# Designing a minibinder against an Acidobacteriota PKD domain-containing protein

The target is a PKD domain-containing protein from an Acidobacteriota bacterium.

Target sequence: MRHSWPPTGSIDSPSGNVMILAGQSVSFSGSGTDPDGAITAYSWSFPGGEPESSNVAMPGEVTYSTPGTFVATFTVSDDAGITDPTPPTRAIIVLPVPCLILCNPF

Starting binder: DLKELKKKYKKVQKMLMKINGVLEVDEDDQKMVKELRKSIKEVIDATDSKTIKKELQIYYDLLTTFIEMMEEAKKKD

Structure prediction before any mutation:
Amino acid sequence: MRHSWPPTGSIDSPSGNVMILAGQSVSFSGSGTDPDGAITAYSWSFPGGEPESSNVAMPGEVTYSTPGTFVATFTVSDDAGITDPTPPTRAIIVLPVPCLILCNPF
Amino acid sequence: DLKELKKKYKKVQKMLMKINGVLEVDEDDQKMVKELRKSIKEVIDATDSKTIKKELQIYYDLLTTFIEMMEEAKKKD
Repeated sequence: MRHSWPPTGSIDSPSGNVMILAGQSVSFSGSGTDPDGAITAYSWSFPGGEPESSNVAMPGEVTYSTPGTFVATFTVSDDAGITDPTPPTRAIIVLPVPCLILCNPF
Repeated sequence: DLKELKKKYKKVQKMLMKINGVLEVDEDDQKMVKELRKSIKEVIDATDSKTIKKELQIYYDLLTTFIEMMEEAKKKD
């Protein structure tokens, strides 16, 4: 009986959770490994972002215009359709632009 | 007094405007994030403005979430 290891994704950029101002962008890059196979599919989920998703390992910049906390998820799959059971994530904390709210309040 | 409130407010503005793109977690960034939240709280507590309180509370809550995420990551080491 073959022990088939699931694929493993890794978020290479950003290297950790991040904080940005509304209207700024985060550059995403990922990679995948499979001890006994090959990665054949990539999937990003960027709730709150533009674009909201991608199917390539290096989607580049994702822009966040709405303040809030959002979680980007990177999922890889192999040719057998086995999906990373523990996809890596990054939290994106988007702060309001201060000059729209905080400028000249006095 | 109003002069001191304006000074605290300006400090918060300067700190928020220095956020430029990706702020990744390290020890210096953790200290800066915590100082920002503290400075925001000082303005919230000092102002009579419901508008300023409401808007700064948004920043405070988001920074609290970020600090909690940073602290949780440190415990996993």

Every structure and binding change below comes from a computational model, and none is measured.

## Around the target's Met19 and Phe106

The first step combines Val22Leu, Leu62Val and Phe66Trp. The binder's loop residue Val22 touches the target's Val18. On helix 3, Leu62 meets target Gly68, Ile93 and Leu95, while Phe66 covers target Asn17, Val18, Met19 and Ile93. The set is computed to be highly unfavorable, and no reliable complex emerges. Reshaping several hydrophobic side chains together may spoil a close fit. The starting design remains the reference, the design each new variant is built on and compared with.

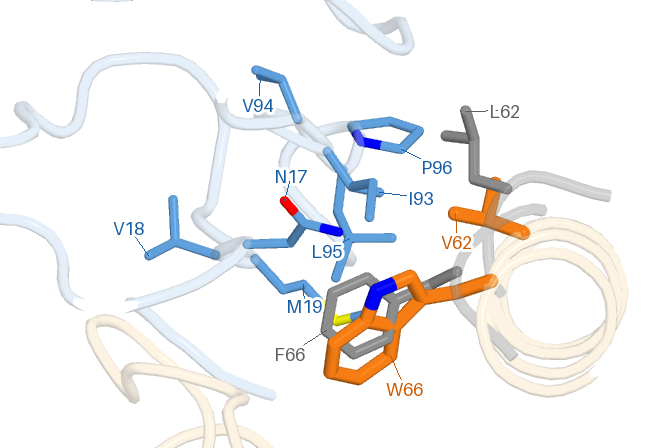
Leu62Val and Phe66Trp near target Val18, Met19, Ile93 and Leu95, with old side chains gray, new ones orange and target residues blue. In every panel, a dashed line is a polar contact in that particular model; the text counts only contacts that most of the models share.

Next is Leu2Ile, where helix 1 rests against the target's Phe106. Predicted binding holds level, and the reference stays. Ile2 only grazes the ring, so close packing here seems dispensable.

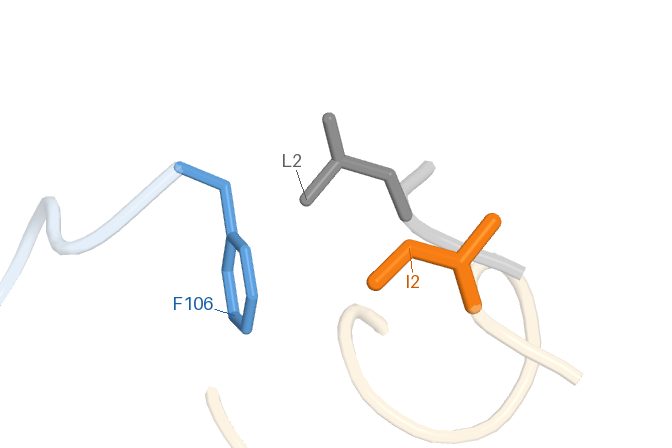
Leu2Ile beside target Phe106.

Step 3 makes Tyr9Arg, Met17Ser and Glu55Asp. The binder's Tyr9 hydrogen-bonds to the backbone of target Leu102 and lies against that residue, Pro105 and Phe106. Binder Met17 brushes target Pro98, and Glu55 touches target Ile101. The combination is computed to be neutral and is set aside. Arg9 keeps only Phe106, Ser17 loses touch, and Asp55 skims target Leu100. The lost contacts may contribute little in this pose.

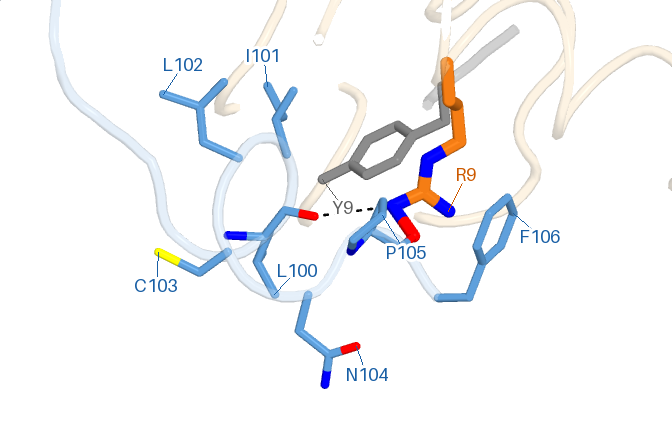
Tyr9Arg beside target residues Leu100 to Phe106.

## Helices 1 and 2

Val12Ile alters a helix 1 residue with no lasting target contact. The variant is expected to be a stronger binder and becomes the reference. Ile12 also stays clear of the target, though binder Met69 gains contact with target Ile93. The extra methyl group may adjust the binder's own packing, an indirect effect at best.

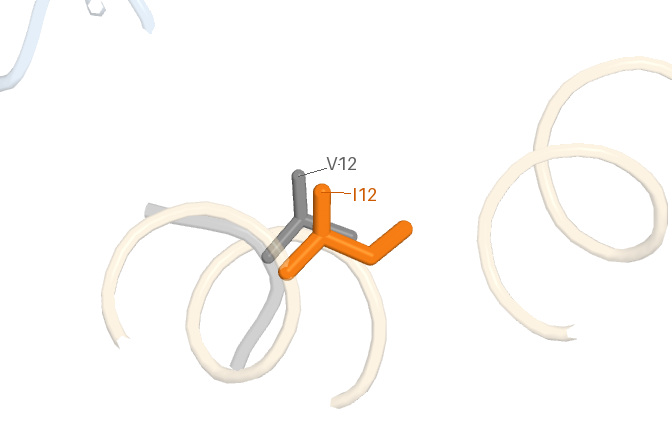
Val12Ile, with no target residue close enough to draw.

In this reference, the binder's Met17 lies on target Pro98 and Leu100. Met17Ala is computed to be unfavorable and is dropped. Alanine reaches neither residue, which probably costs hydrophobic contact. Serine was tolerated here in step 3, but alongside other changes and when methionine hardly met the target.

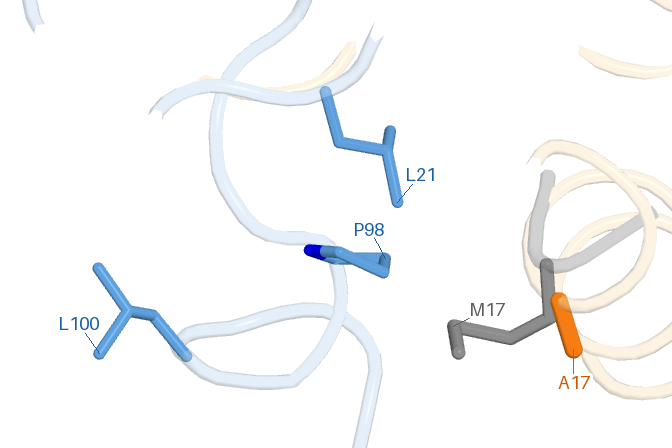
Met17Ala near target Pro98 and Leu100.

On helix 2, Val33Leu enlarges a side chain touching the target's Met19. The prediction shows no real difference, so valine stays. Leucine makes the same contact, apparently with no benefit from its length.

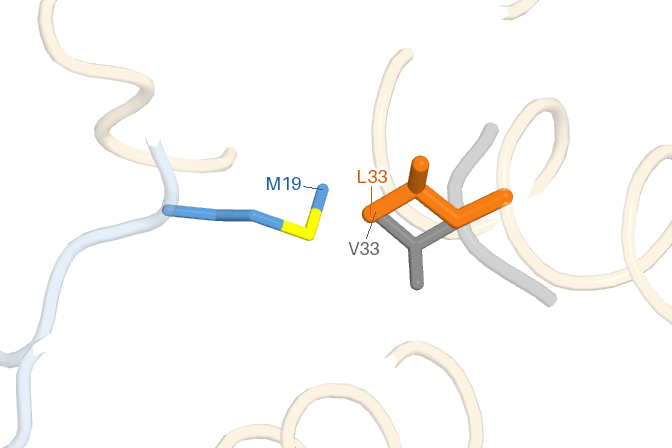
Val33Leu beside target Met19.

## The binder's loop and helix 3

Step 7 brings Gly21Leu, Leu23Asn and Thr51Met. In the loop, Gly21 makes a backbone hydrogen bond to target Gln24, and Leu23 lightly touches target Asn17 and Val18. Thr51, on helix 3, has no regular partner on the target. This design is expected to be a much stronger binder and takes over as the reference.

Leu21 now lies against target Met19 and forms a backbone-to-backbone hydrogen bond with it. Met51 reaches target Pro105, while Asn23 just brushes target Ser15. Covering nonpolar surface and pairing with a strand's backbone could both help, but no single change can take the credit.

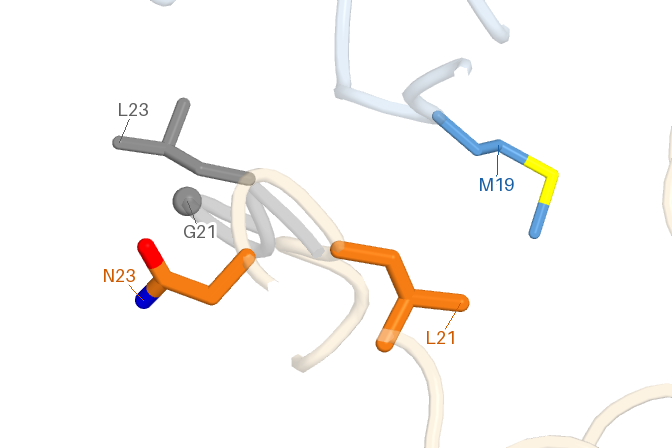
Gly21Leu and Leu23Asn near target Met19, with the old binder laid onto the new pose.

Met15Arg, Asn20Asp and Ile58Thr follow. The binder's Met15 makes no consistent target contact, Asn20 hydrogen-bonds to target Gln24, and Ile58 rests on target Pro96. A far weaker binder is expected, and the set is discarded. The model finds no dependable pose, leaving open whether the new charges or the smaller, more polar Thr58 are responsible.

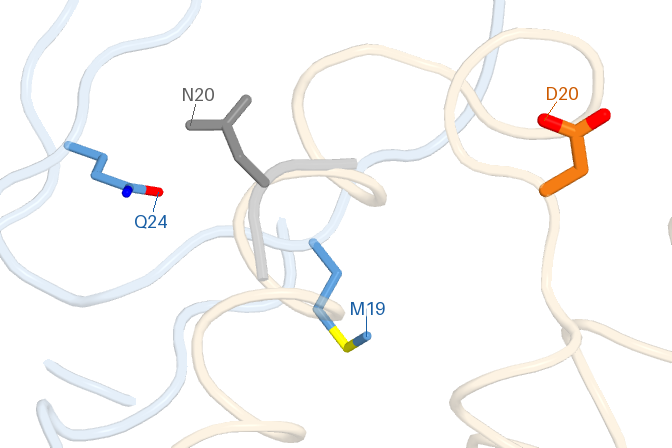
Asn20Asp near target Met19 and Gln24, with the variant laid onto the reference's pose.

Val33Leu returns on the current reference, where valine still touches the target's Met19. Again it is computed to be neutral and is not kept. This time leucine has no stable target contact, suggesting that this position adds little.

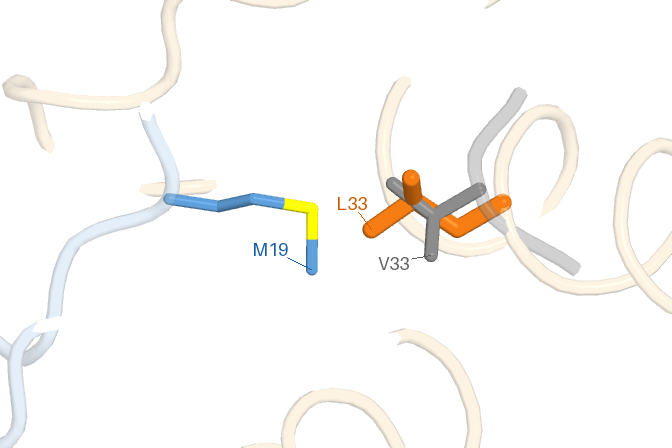
Val33Leu and target Met19 in the newer background.

Phe66Ile replaces the binder's ring that spans target Val18, Met19 and Ile93. On its own, it is computed to be strongly unfavorable, and Phe66 stays. No convincing complex is predicted. Isoleucine is probably too short to cover this patch, and since tryptophan was part of step 1's loss, shape may matter as much as hydrophobicity.

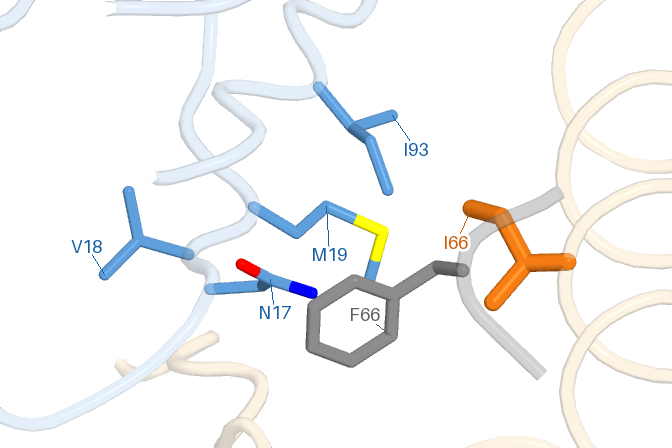
Phe66Ile among target Asn17, Val18, Met19 and Ile93.

Step 11 joins Tyr9Arg, Asn20Asp and Leu21Phe. The binder's Tyr9 now touches target Pro105 and Phe106, Asn20 bonds to target Gln24, and Leu21 pairs with target Met19. The result is expected to be a much weaker binder and goes no further. All three new residues merely graze the target, and the hydrogen bonds from positions 20 and 21 disappear. Aspartate lacks asparagine's hydrogen-bond donor, which could matter both here and in step 8, though it is never tested alone.

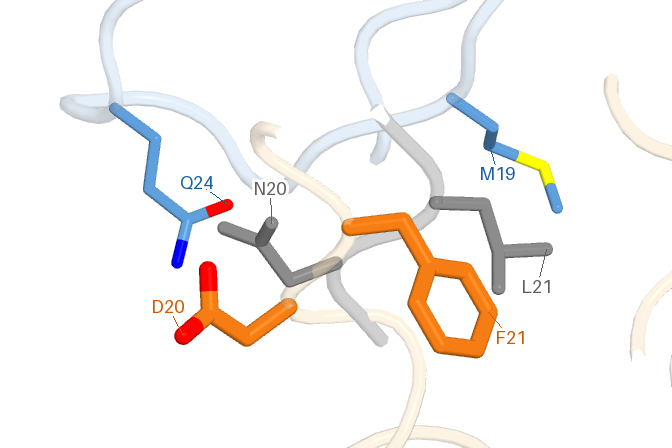
Leu21Phe and Asn20Asp near target Met19 and Gln24.

Thr65Ile changes a helix 3 residue that meets the target's Ile93. Computed binding is essentially unchanged, as is the reference. Isoleucine only skims target Thr69 and Ile93, so its added hydrophobicity seems to go unused.

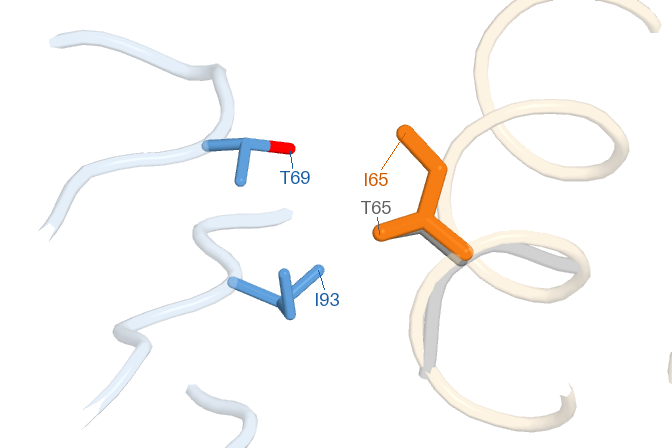
Thr65Ile beside target Thr69 and Ile93.

Then come Leu16Ile, Leu21Gly and Val22Ile, at binder positions touching target Pro98, Met19 and Val18, respectively. The trio is computed to be about neutral and is not adopted. Ile16 keeps Pro98. Gly21 largely lets go, but Ile22 takes over both the packing and the backbone bond with Met19. The target's strand seems to accept either loop position as its partner.

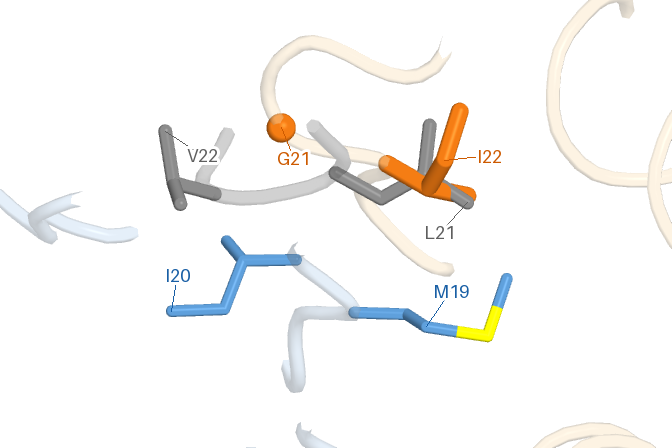
Val22Ile and Leu21Gly near target Met19 and Ile20, with the old binder laid onto the new pose.

## Along the target's proline-rich tail

Ile58Thr now comes alone, at the binder's contact with target Pro96. The variant is expected to bind about as well, and the reference stands. Threonine, branched like isoleucine, preserves the contact. That shifts suspicion for step 8 toward Met15Arg or Asn20Asp.

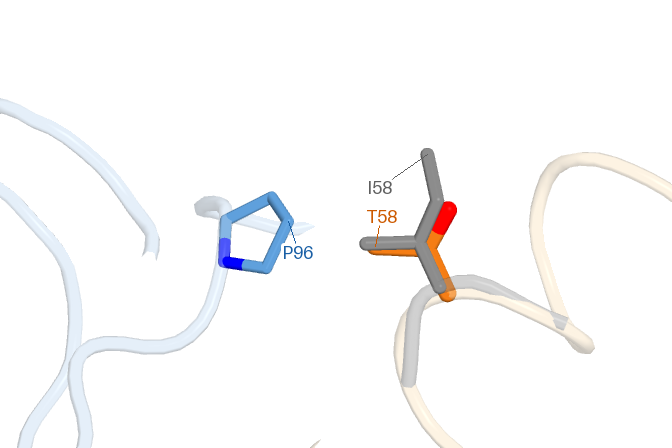
Ile58Thr against target Pro96.

Step 15 combines Lys6Ser, Glu24Leu and Ile58Leu. The binder's Lys6 lies along target Phe106, Glu24 brushes target Ser15, and Ile58 sits on target Pro96. These changes are computed to be very unfavorable and are left behind. Yet Ser6 gains a hydrogen bond to target Asn104, Leu24 pairs with the backbone of target Asn17, and Leu58 keeps Pro96. Losses elsewhere, including binder Gln13 on target Leu100 and binder Ile19 on target Leu95, may outweigh the new bonds.

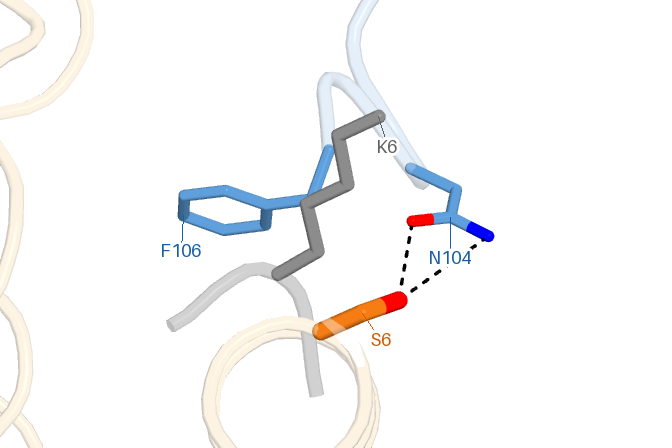
Lys6Ser near target Asn104 and Phe106.

Leu16Asn puts a polar amide where helix 1 presses on the target's Pro98. The expected result is a far weaker binder, so leucine stays. No trustworthy pose remains. Proline's ring offers an amide no hydrogen-bonding partner, and isoleucine's acceptance in step 13 also suggests a need for nonpolar bulk.

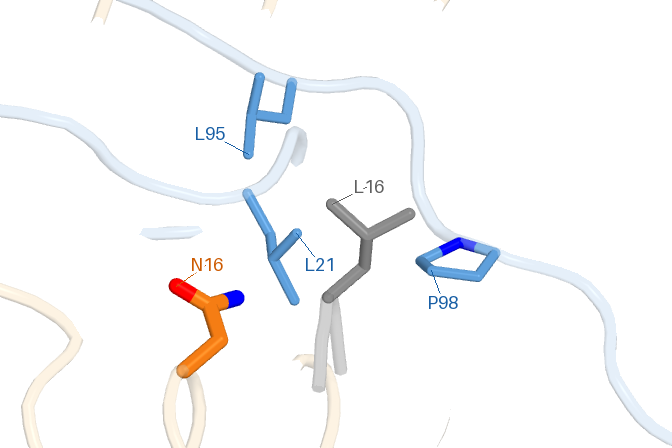
Leu16Asn near target Leu21, Leu95 and Pro98, with the variant laid onto the reference's pose.

Step 17 makes Leu5Met, Leu16Ala and Glu24Ile. The binder's Leu5 touches target Phe106, Leu16 touches target Pro98, and Glu24 grazes target Ser15. Together they are computed to be sharply unfavorable and are not kept. Met5 and Ala16 retain their partners, and Ile24 meets target Gly16 and Asn17, but binder Leu21 loses its hold on target Met19. The small alanine may be at fault. So may position 24, where a hydrophobic residue again accompanies a rearranged loop.

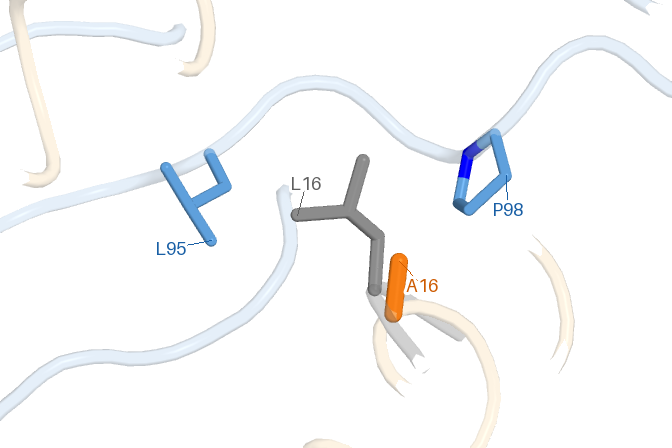
Leu16Ala near target Leu95 and Pro98.

Tyr9Phe removes the hydroxyl from the binder's ring beside target Pro105 and Phe106. A weaker binder is expected, and tyrosine stays. Phe9 retains only Phe106, and binder Met51 also leaves Pro105. Tyr9 shows no hydrogen bond to the target in this reference, so the hydroxyl may help position these side chains. Arginine's tolerance in step 3, before Met51 arrived, suggests the effect depends on context.

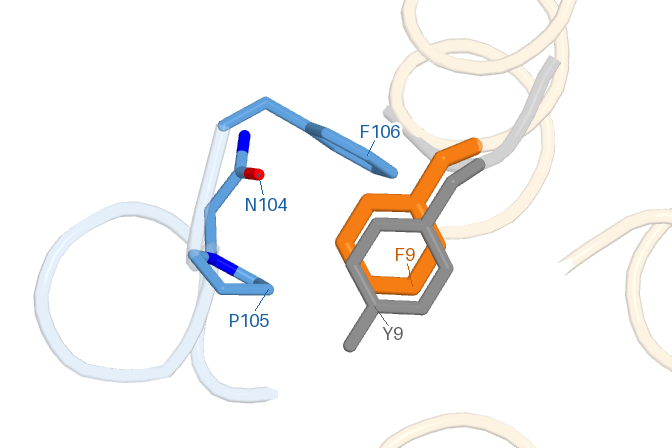
Tyr9Phe beside target Asn104, Pro105 and Phe106.

## What this target wants

The best design is the one from step 7, carrying Val12Ile, Gly21Leu, Leu23Asn and Thr51Met. It is expected to be a much stronger binder than the start, with a confidently predicted interface.

Final binder: DLKELKKKYKKIQKMLMKINLVNEVDEDDQKMVKELRKSIKEVIDATDSKMIKKELQIYYDLLTTFIEMMEEAKKKD

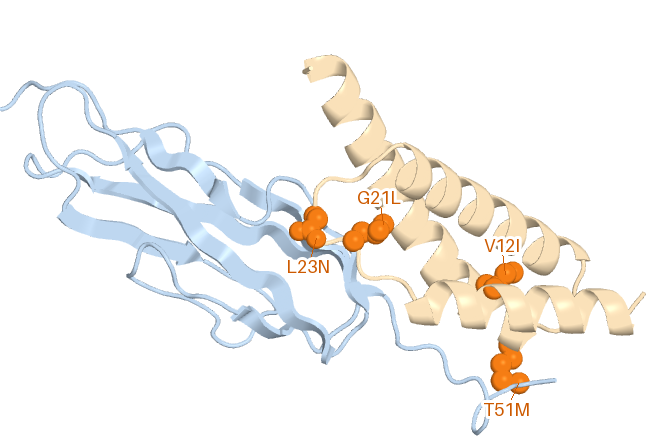
The final complex, with the target pale blue, the binder pale orange and side chains that differ from the start as orange spheres.

The predictions favor well-fitted hydrophobic coverage of the target's strands and tail. The clearest needs are the binder's Phe66 over target Val18, Met19 and Ile93, and a bulky aliphatic residue at binder position 16 against target Pro98, with Met17 alongside. Binder Tyr59 and Leu62 also cover target Leu95, though neither is tested alone.

In the binder's loop, the predictions favor a hydrophobic residue at 21 or 22 that pairs with the backbone of target Met19, and more tentatively Asn20 facing target Gln24. At target Pro105 they favor binder Tyr9, probably together with Met51. Ile12 helps from within the binder, while positions 2, 33, 58 and 65 tolerate the modest changes tried alone.

The changes to avoid are a polar residue at binder position 16, isoleucine at 66, alanine at 17 and phenylalanine at 9. Aspartate at 20 and hydrophobic residues at 24 also deserve caution, since they appear only in combinations predicted to bind far more weakly.